Designing a minibinder against an AMMECR1 domain-containing protein

The target was an AMMECR1 domain-containing protein from an Atribacteria bacterium.

Target sequence: MKAKEESAYVRLARETVENYIKHGKIITPPLGLPEEMTNQKAGAFVSIKKFGNLRGCIGTFMPTQENIAQEIIKNAISAAVDDPRFSPVTVSELGDLIIFSSLF

Starting binder sequence: ERRYNAMLLFERKDDPDEFVQVPLRNATREEIEEKIRENIREGWIPENVTLGFADEEDGEPYRYSVEYDPETGILRFSGPDGEYIINAQ

Predicted complex (target, then binder):
Amino acid sequence: MKAKEESAYVRLARETVENYIKHGKIITPPLGLPEEMTNQKAGAFVSIKKFGNLRGCIGTFMPTQENIAQEIIKNAISAAVDDPRFSPVTVSELGDLIIFSSLF
Amino acid sequence: ERRYNAMLLFERKDDPDEFVQVPLRNATREEIEEKIRENIREGWIPENVTLGFADEEDGEPYRYSVEYDPETGILRFSGPDGEYIINAQ
């Protein structure tokens, strides 16, 4: 998927990171997501890049949450603030991030 | 022979804002390395490998940052257990 084109997975991951970093808020799945994201389970990966460099990459190889949307929400927060290779993402960085998400 | 689940992250050689995540289920180390080589030949540059034992799906994964030198063909994987180096041909 090209960075300019946003899937529902990518939009959810971005919204999650922005809300968490800006407001300390863990969002719930928004209305209007594709039905599979709230009715199915999967592992999921979220990757974050900044200026062409890896900034965080966290995922799960099996479902750990109630559905795909919640799996992405959890892993997006972890990629932003819990990847031990990197410091937590800051508010000033948000505009520079490129975020990707896919299922496992 | 040890088997892993892996998620491979690549960026496009010609467009570093374009990237792909490539899953491998129940793969040997050799199968993972060959998938990396295949993607390099197709113009992708590896950035990250997340690795877990295939029989411990809820176990803590290992995360490797990847550096690739196209002049030498050397791949360097840097993770919590140290560095691992292979030649990508």
């Amino acid at each position: 998927m090209k960075a300019k084109e946003e899937s529902a997975y990518v939009r959810l991951a971005r919204e999650t990171v922005e809300n968490y970093i800006k407001h300390g808020k863990i969002i719930t799945p928004p209305l209007g997501l594709p039905e599979e994201m709230t009715n199915q389970k999967a592992g999921a990966f979220v990757s974050i890049k900044k200026f062409g460099n890896l900034r965080g990459c966290i995922g799960t190889f099996m479902p750990t949450q109630e559905n795909i949307a919640q799996e992405i929400i959890k892993n997006a927060i972890s990629a932003a603030v819990d990847d031990p290779r990197f410091s937590p993402v800051t508010v000033s960085e948000l505009g520079d991030l490129i975020i990707f998400s896919s299922l496992f | 022979e040890r088997r892993y689940n892996a998620m491979l992250l690549f960026e496009r050689k010609d467009d570093p804002d374009e990237f792909v995540q490539v899953p491998l289920r129940n793969a040997t180390r050799e199968e993972i390395e060959e998938k990396i080589r295949e993607n390099i030949r197709e113009g992708w540059i590896p950035e990250n490998v997340t690795l877990g034992f295939a029989d411990e799906e809820d176990g803590e994964p290992y995360r490797y940052s990847v550096e690739y030198d196209p002049e030498t063909g050397i791949l360097r994987f840097s993770g919590p257990d140290g560095e691992y180096i292979i030649n990508a041909q």

All structures and binding outcomes here came from computation, and none was measured.

Round 1. The edit R to E at binder position 25 was predicted to diminish binding sharply. In the starting design, which served as the first reference, R25 on strand 2 lay against target F104 and hydrogen-bonded to its backbone. The variant could not be placed reliably on the target. Glutamate is shorter and cannot donate that bond, which may explain the loss, and the edit was dropped.

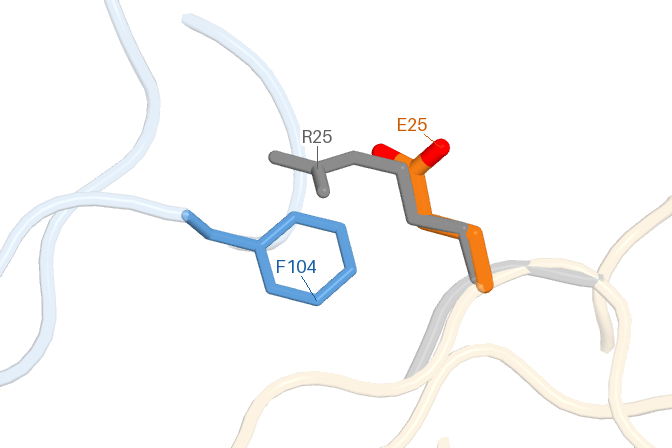
R to E at position 25, overlaid on the earlier pose near target F104, with the old side chain gray, the new one orange and target residues blue. These views use one predicted model apiece and draw its polar contacts as dashes; some don't hold up in repeat predictions, and the text doesn't count them.

Round 2. Changing E to P at binder position 57 was predicted to boost binding. Both side chains rested against target M62, but with proline the binder's neighboring D58 reached M62 too. Proline restricts the backbone, so it may have held this loop in a useful shape while offering methionine a nonpolar surface. This design became the reference.

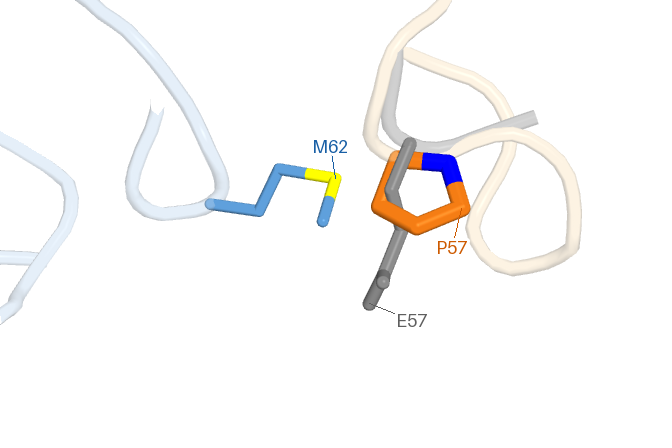
E to P at position 57, beside target M62.

Round 3. W to R at binder position 44 left predicted binding about the same. Neither residue at this strand 3 site made a lasting contact with the target. Elsewhere, binder F19 shifted from target I98 toward S47, binder M7 left target F104, and binder Q21 lost its hydrogen bond to target S47, all at little apparent net cost. The reference was retained.

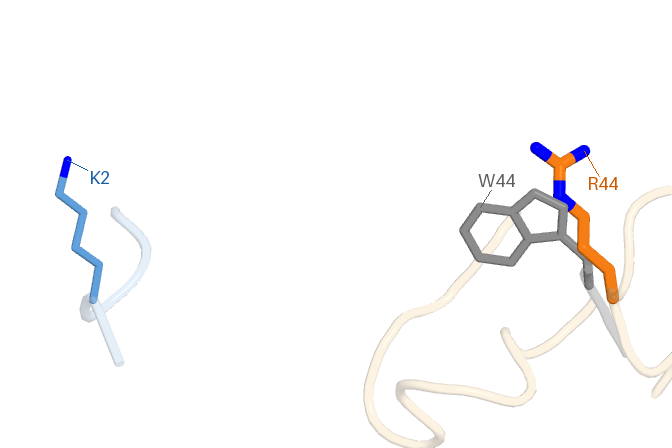
W to R at position 44, with target K2.

Round 4. Together, E to D at binder position 18 and G to P at position 52 were predicted to diminish binding greatly. Position 18, on strand 2, only grazed target K4 before and after. On strand 3, proline pressed against target F61, which glycine had merely brushed. These contacts do not explain the loss. Proline lacks a backbone NH and may have disturbed the strand, but neither edit was tested alone, and both were discarded.

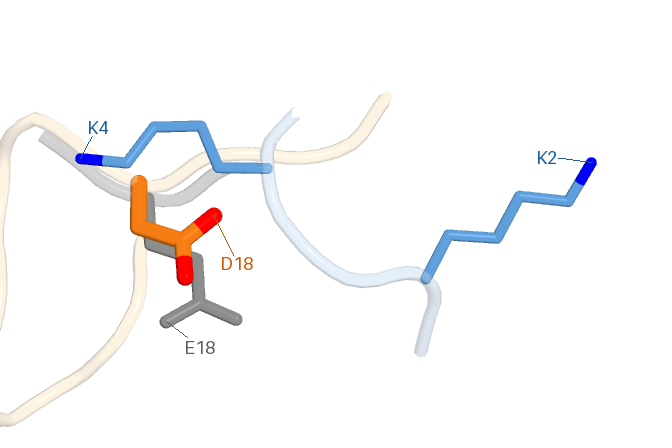
E to D at position 18, with target K2 and K4.

Round 5. Predicted binding hardly moved with R to I at binder position 63. On strand 4, arginine had leaned on target I58 and R85, placing two positive charges close together. Isoleucine only skimmed target C57, I58 and R85. Relief from repulsion may have offset the lost packing. The reference stood.

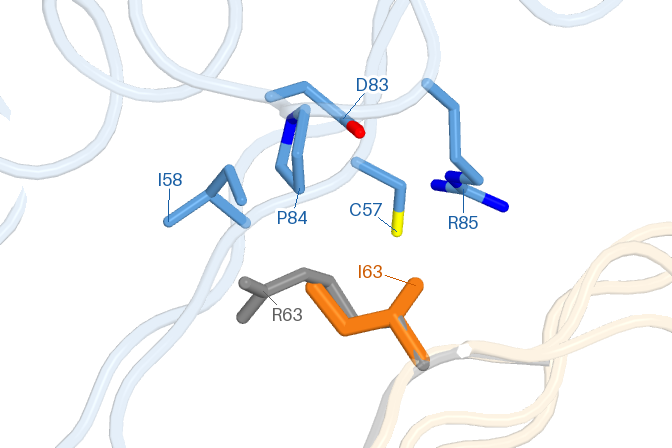
R to I at position 63, near target C57, I58 and R85.

Round 6. The edits N to M at binder position 48 and T to W at position 50, both on strand 3, were predicted to diminish binding severely. M48 still met target L54 and C57 but lacked asparagine's hydrogen bond to target R85. W50 added target C57 to threonine's partners, F45 and F61. Binder R63 traded target I58 for a hydrogen bond to the C57 backbone and a salt bridge with D83, while binder L9 and F19 also shifted. The lost bond or crowding by tryptophan could be responsible, and neither edit was kept.

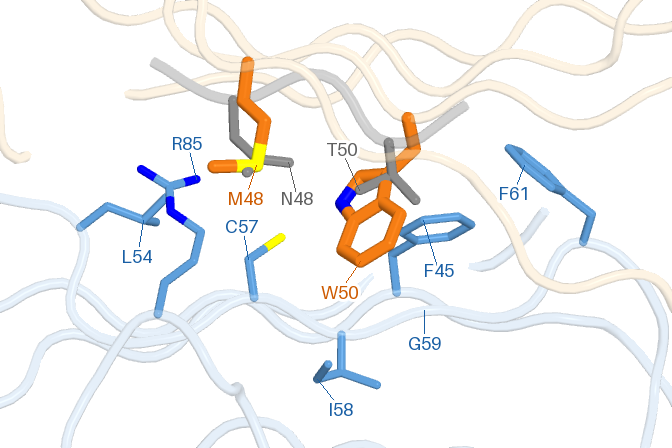
N to M at position 48 and T to W at position 50, among target F45, L54, C57, F61 and R85.

Round 7. Shortening E to D at binder position 47 was predicted to diminish binding. This strand 3 residue kept its salt bridge with target K49. However, binder N48 lost both its contact with target C57 and its hydrogen bond to R85, and binder L9 parted from target S47. Reaching the lysine with a shorter side chain may have pulled the sheet out of position. The edit was set aside.

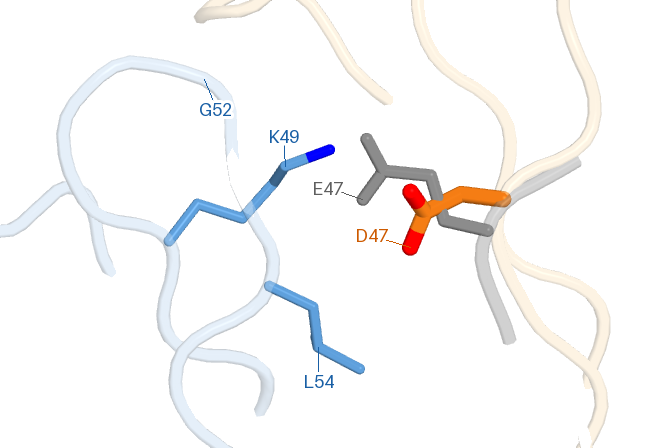
E to D at position 47, near target K49 and L54.

Round 8. E to Q at binder position 47 made no real difference to predicted binding. A hydrogen bond to target K49 replaced the salt bridge. Glutamine has glutamate's length without its charge, whereas aspartate has the charge without the length, so reach seemed to matter more here. The reference kept E47.

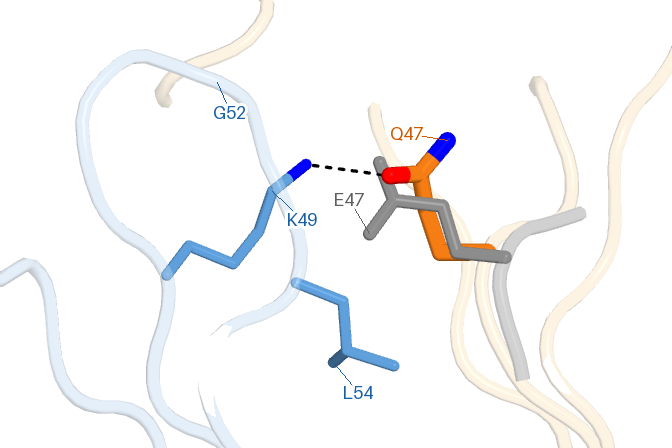
E to Q at position 47, near target K49 and L54.

Round 9. A large drop in binding was predicted for E to R at binder position 11 combined with Q to A at position 21. E11, on strand 1, had formed a salt bridge with target K49. Q21, on strand 2, had hydrogen-bonded to target S47 and S102 and rested on F100. No dependable bound arrangement emerged for the variant. Arginine could repel the lysine and alanine cannot make those bonds, so either edit might have contributed. Both were dropped.

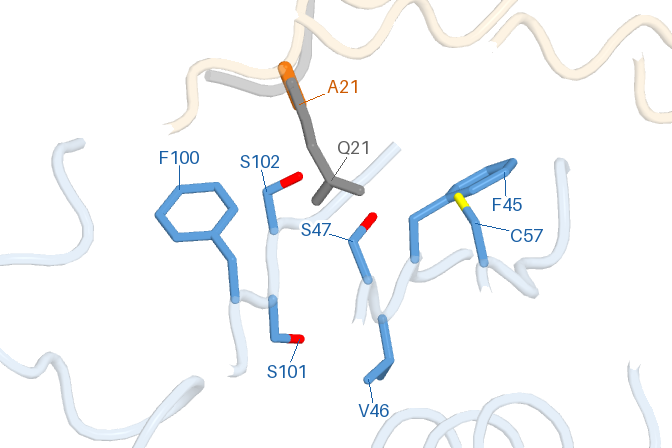
Q to A at position 21, overlaid on the earlier pose near target S47, F100 and S102.

Round 10. With A to S at binder position 6, predicted binding was essentially unchanged. Both small side chains on strand 1 made only glancing contact with target F61 and F104, so the added hydroxyl apparently had little to act on. The reference stayed in place.

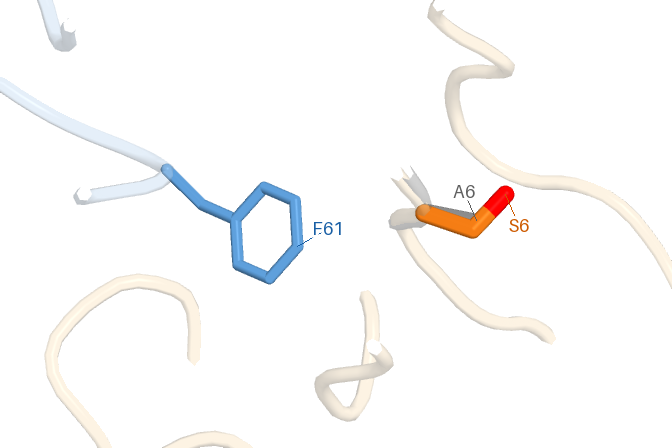
A to S at position 6, beside target F61.

Round 11. Pairing P to V at binder position 57 with D to I at position 58 was predicted to diminish binding. Valine preserved the loop's contact with target M62, but isoleucine lost the one aspartate had made. Giving up proline's rigidity, or placing two β-branched residues in the loop, may have changed its shape. The edits were not separated, and neither was adopted.

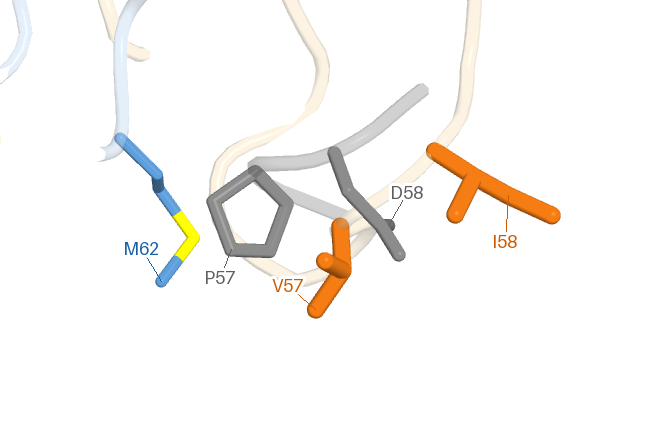
P to V at position 57 and D to I at position 58, beside target M62.

Round 12. Q to H at binder position 21 was predicted to boost binding. Histidine kept glutamine's hydrogen bonds to target S47 and S102 and its contact with F100, and it also fitted against target F45, S101 and S102. A flat ring with polar nitrogens plausibly suits this mixed patch of serines and aromatic residues. The variant became the new reference.

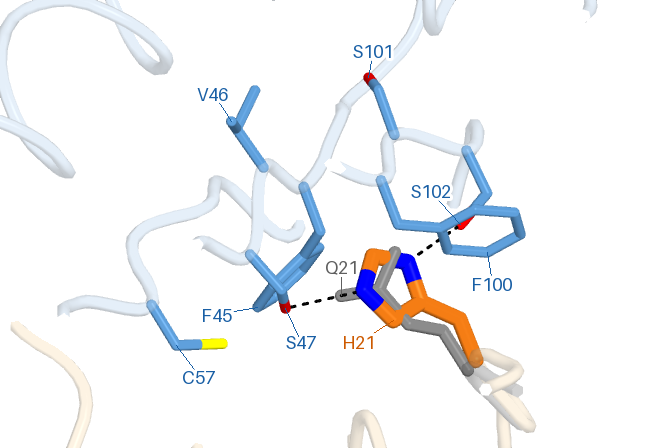
Q to H at position 21, among target F45, S47, F100, S101 and S102.

Round 13. The combination of F to Y at binder position 19 and H to A at position 21 was predicted to diminish binding steeply. On strand 2, Y19 kept target K49 and F100 but lost I98, while A21 retained only F100 and made no hydrogen bonds. Binder E47 settled against target K49 and L54, but binder L9 left target S47 and binder S65 lost its bond to target R85. Alanine at 21 also featured in round 9, making it a suspect, though it was never isolated. The pair was rejected.

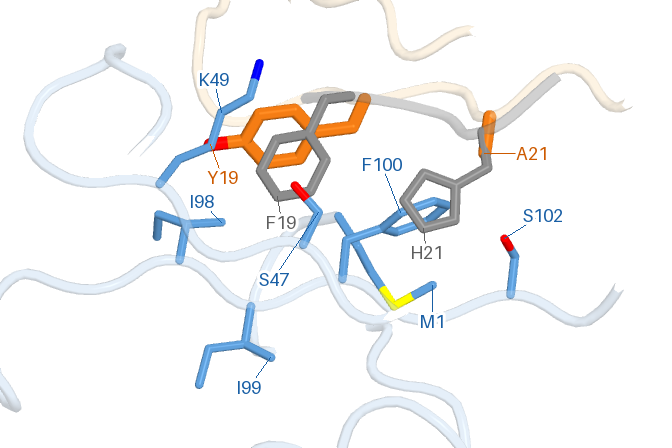
F to Y at position 19 and H to A at position 21, near target S47, K49, I98, F100 and S102.

Round 14. L to V at binder position 75 had no appreciable effect on predicted binding. This strand 5 site lay away from the target with either residue, so a modest change in size probably had little bearing on the interface. The reference was unchanged.

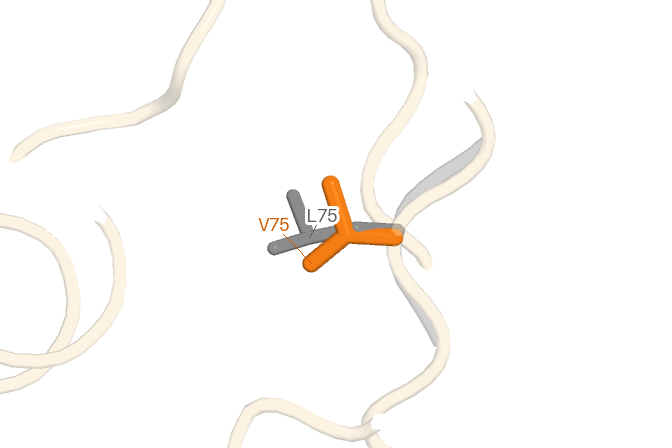
L to V at position 75, with no target residue close enough to draw.

Round 15. Binding was predicted to hold steady with N to L at binder position 5. On strand 1, leucine sat against target F61 and F104 as asparagine had, while binder D58 slipped away from target M62. A more hydrophobic side chain brought no evident net benefit beside these rings, and N5 stayed.

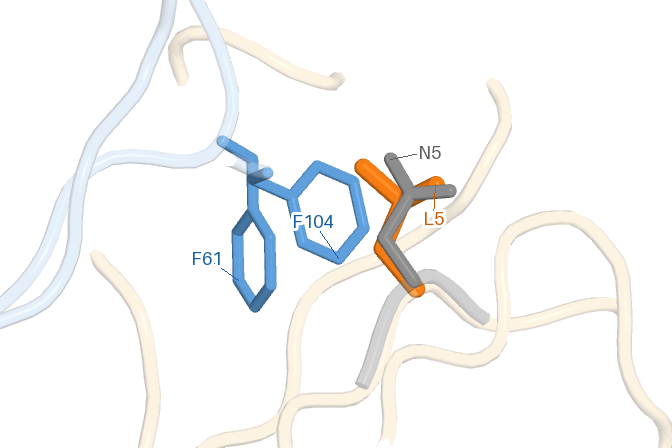
N to L at position 5, beside target F61 and F104.

Round 16. R to M at binder position 63 was predicted to leave binding much as it was. Methionine maintained contact with target I58 and R85, added P84 and removed the pairing of like charges. Since this fared no better than arginine, the repulsion was probably minor, and together with round 5 it suggested a tolerant position. The edit was not carried forward.

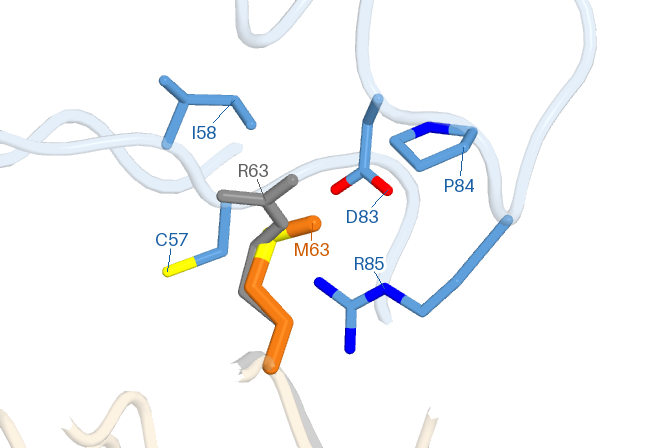
R to M at position 63, near target I58, P84 and R85.

Round 17. F to L at binder position 19, together with D to G at position 58, was predicted to boost binding. Leucine kept phenylalanine's partners, target K49, I98 and F100, while glycine only brushed target M62. Binder R25 regained a hydrogen bond to the target F104 backbone, which had lapsed in the reference, and binder E47 now lay against target K49. A smaller residue at 19 may have let the sheet settle, or glycine may have eased the loop, but credit could not be divided. Both edits entered the reference.

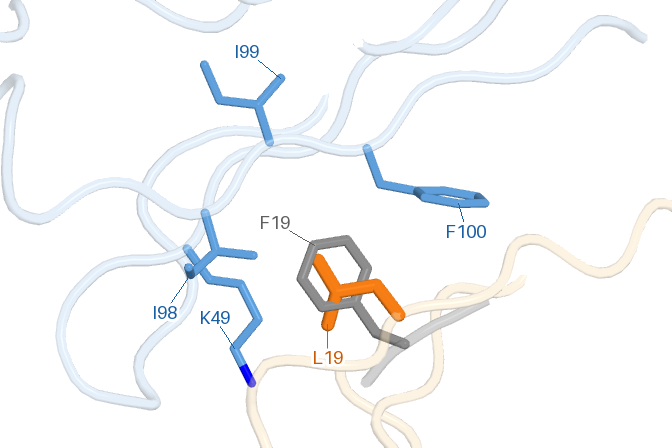
F to L at position 19, near target K49, I98 and F100.

Round 18. Little changed in predicted binding with S to T at binder position 65. Both residues offered a hydroxyl from strand 4 and hydrogen-bonded to target R85, so the extra methyl group seemed neither to help nor to obstruct. The reference kept serine.

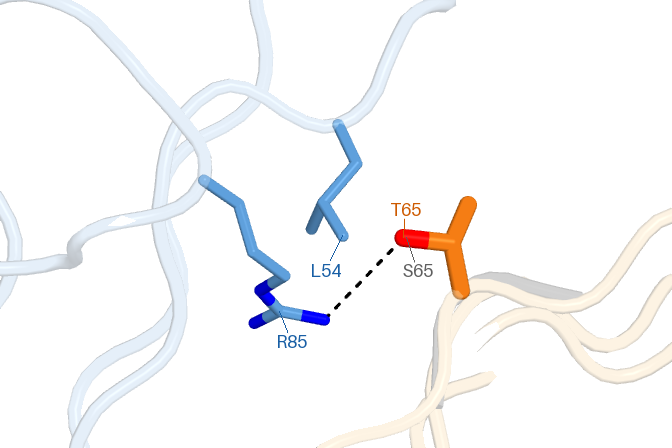
S to T at position 65, near target L54 and R85.

Round 19. N to L at binder position 5, now made on the newer reference, again left predicted binding about level. Contacts with target F61 and F104 persisted, although binder R25 lost its hydrogen bond to the F104 backbone. That bond alone therefore seemed unlikely to account for the large effect in round 1. The edit was not kept.

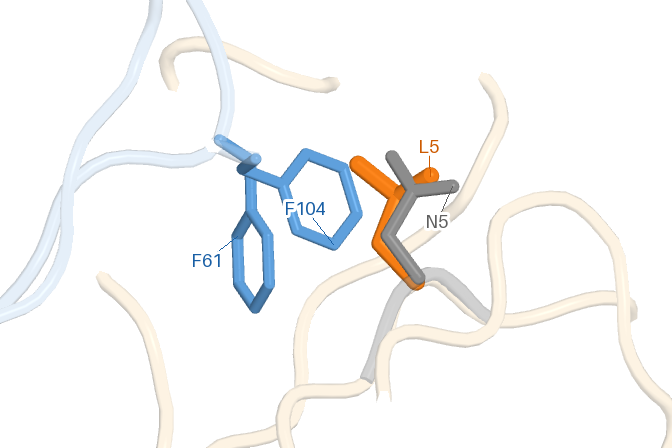
N to L at position 5, with target F61 and F104.

The best design overall came from round 17. It carried F to L at position 19, Q to H at 21, E to P at 57 and D to G at 58. Its interface was modelled with confidence, and the edits together were predicted to boost binding greatly over the start.

Final binder sequence: ERRYNAMLLFERKDDPDELVHVPLRNATREEIEEKIRENIREGWIPENVTLGFADEPGGEPYRYSVEYDPETGILRFSGPDGEYIINAQ

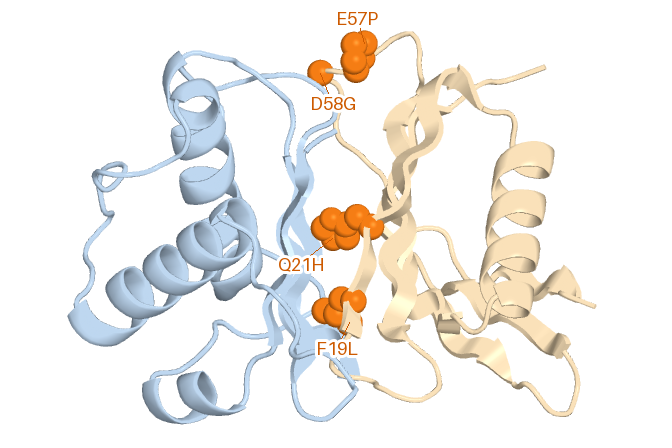
The whole final complex, with the target pale blue, the binder pale orange and side chains that differ from the start as orange spheres.

For this target, the predictions favored a binder sheet that combined nonpolar packing with well-placed polar groups. The clearest single-edit gains came from histidine at binder position 21, pairing with target S47 and S102 beside F45 and F100, and proline at 57, against target M62. Leucine at 19, facing target K49, I98 and F100, was favored in combination with glycine at 58. The predictions also supported arginine at 25, beside target F104, and a side chain of glutamate or glutamine length at 47, reaching target K49.

Other contacts persisted without being tested individually: binder E11 with target K49, N48 with target L54, C57 and R85, T50 with target F45 and F61, and M7 and P23 with target F104. Binder positions 5, 6, 44, 63 and 75 tolerated the replacements tried, and either serine or threonine served at 65.

The predictions argued against glutamate at binder position 25 and aspartate at 47. On the less certain evidence of paired edits, they also disfavored alanine at 21, arginine at 11, proline at 52, bulky replacements at 48 and 50, and β-branched residues at 57 and 58.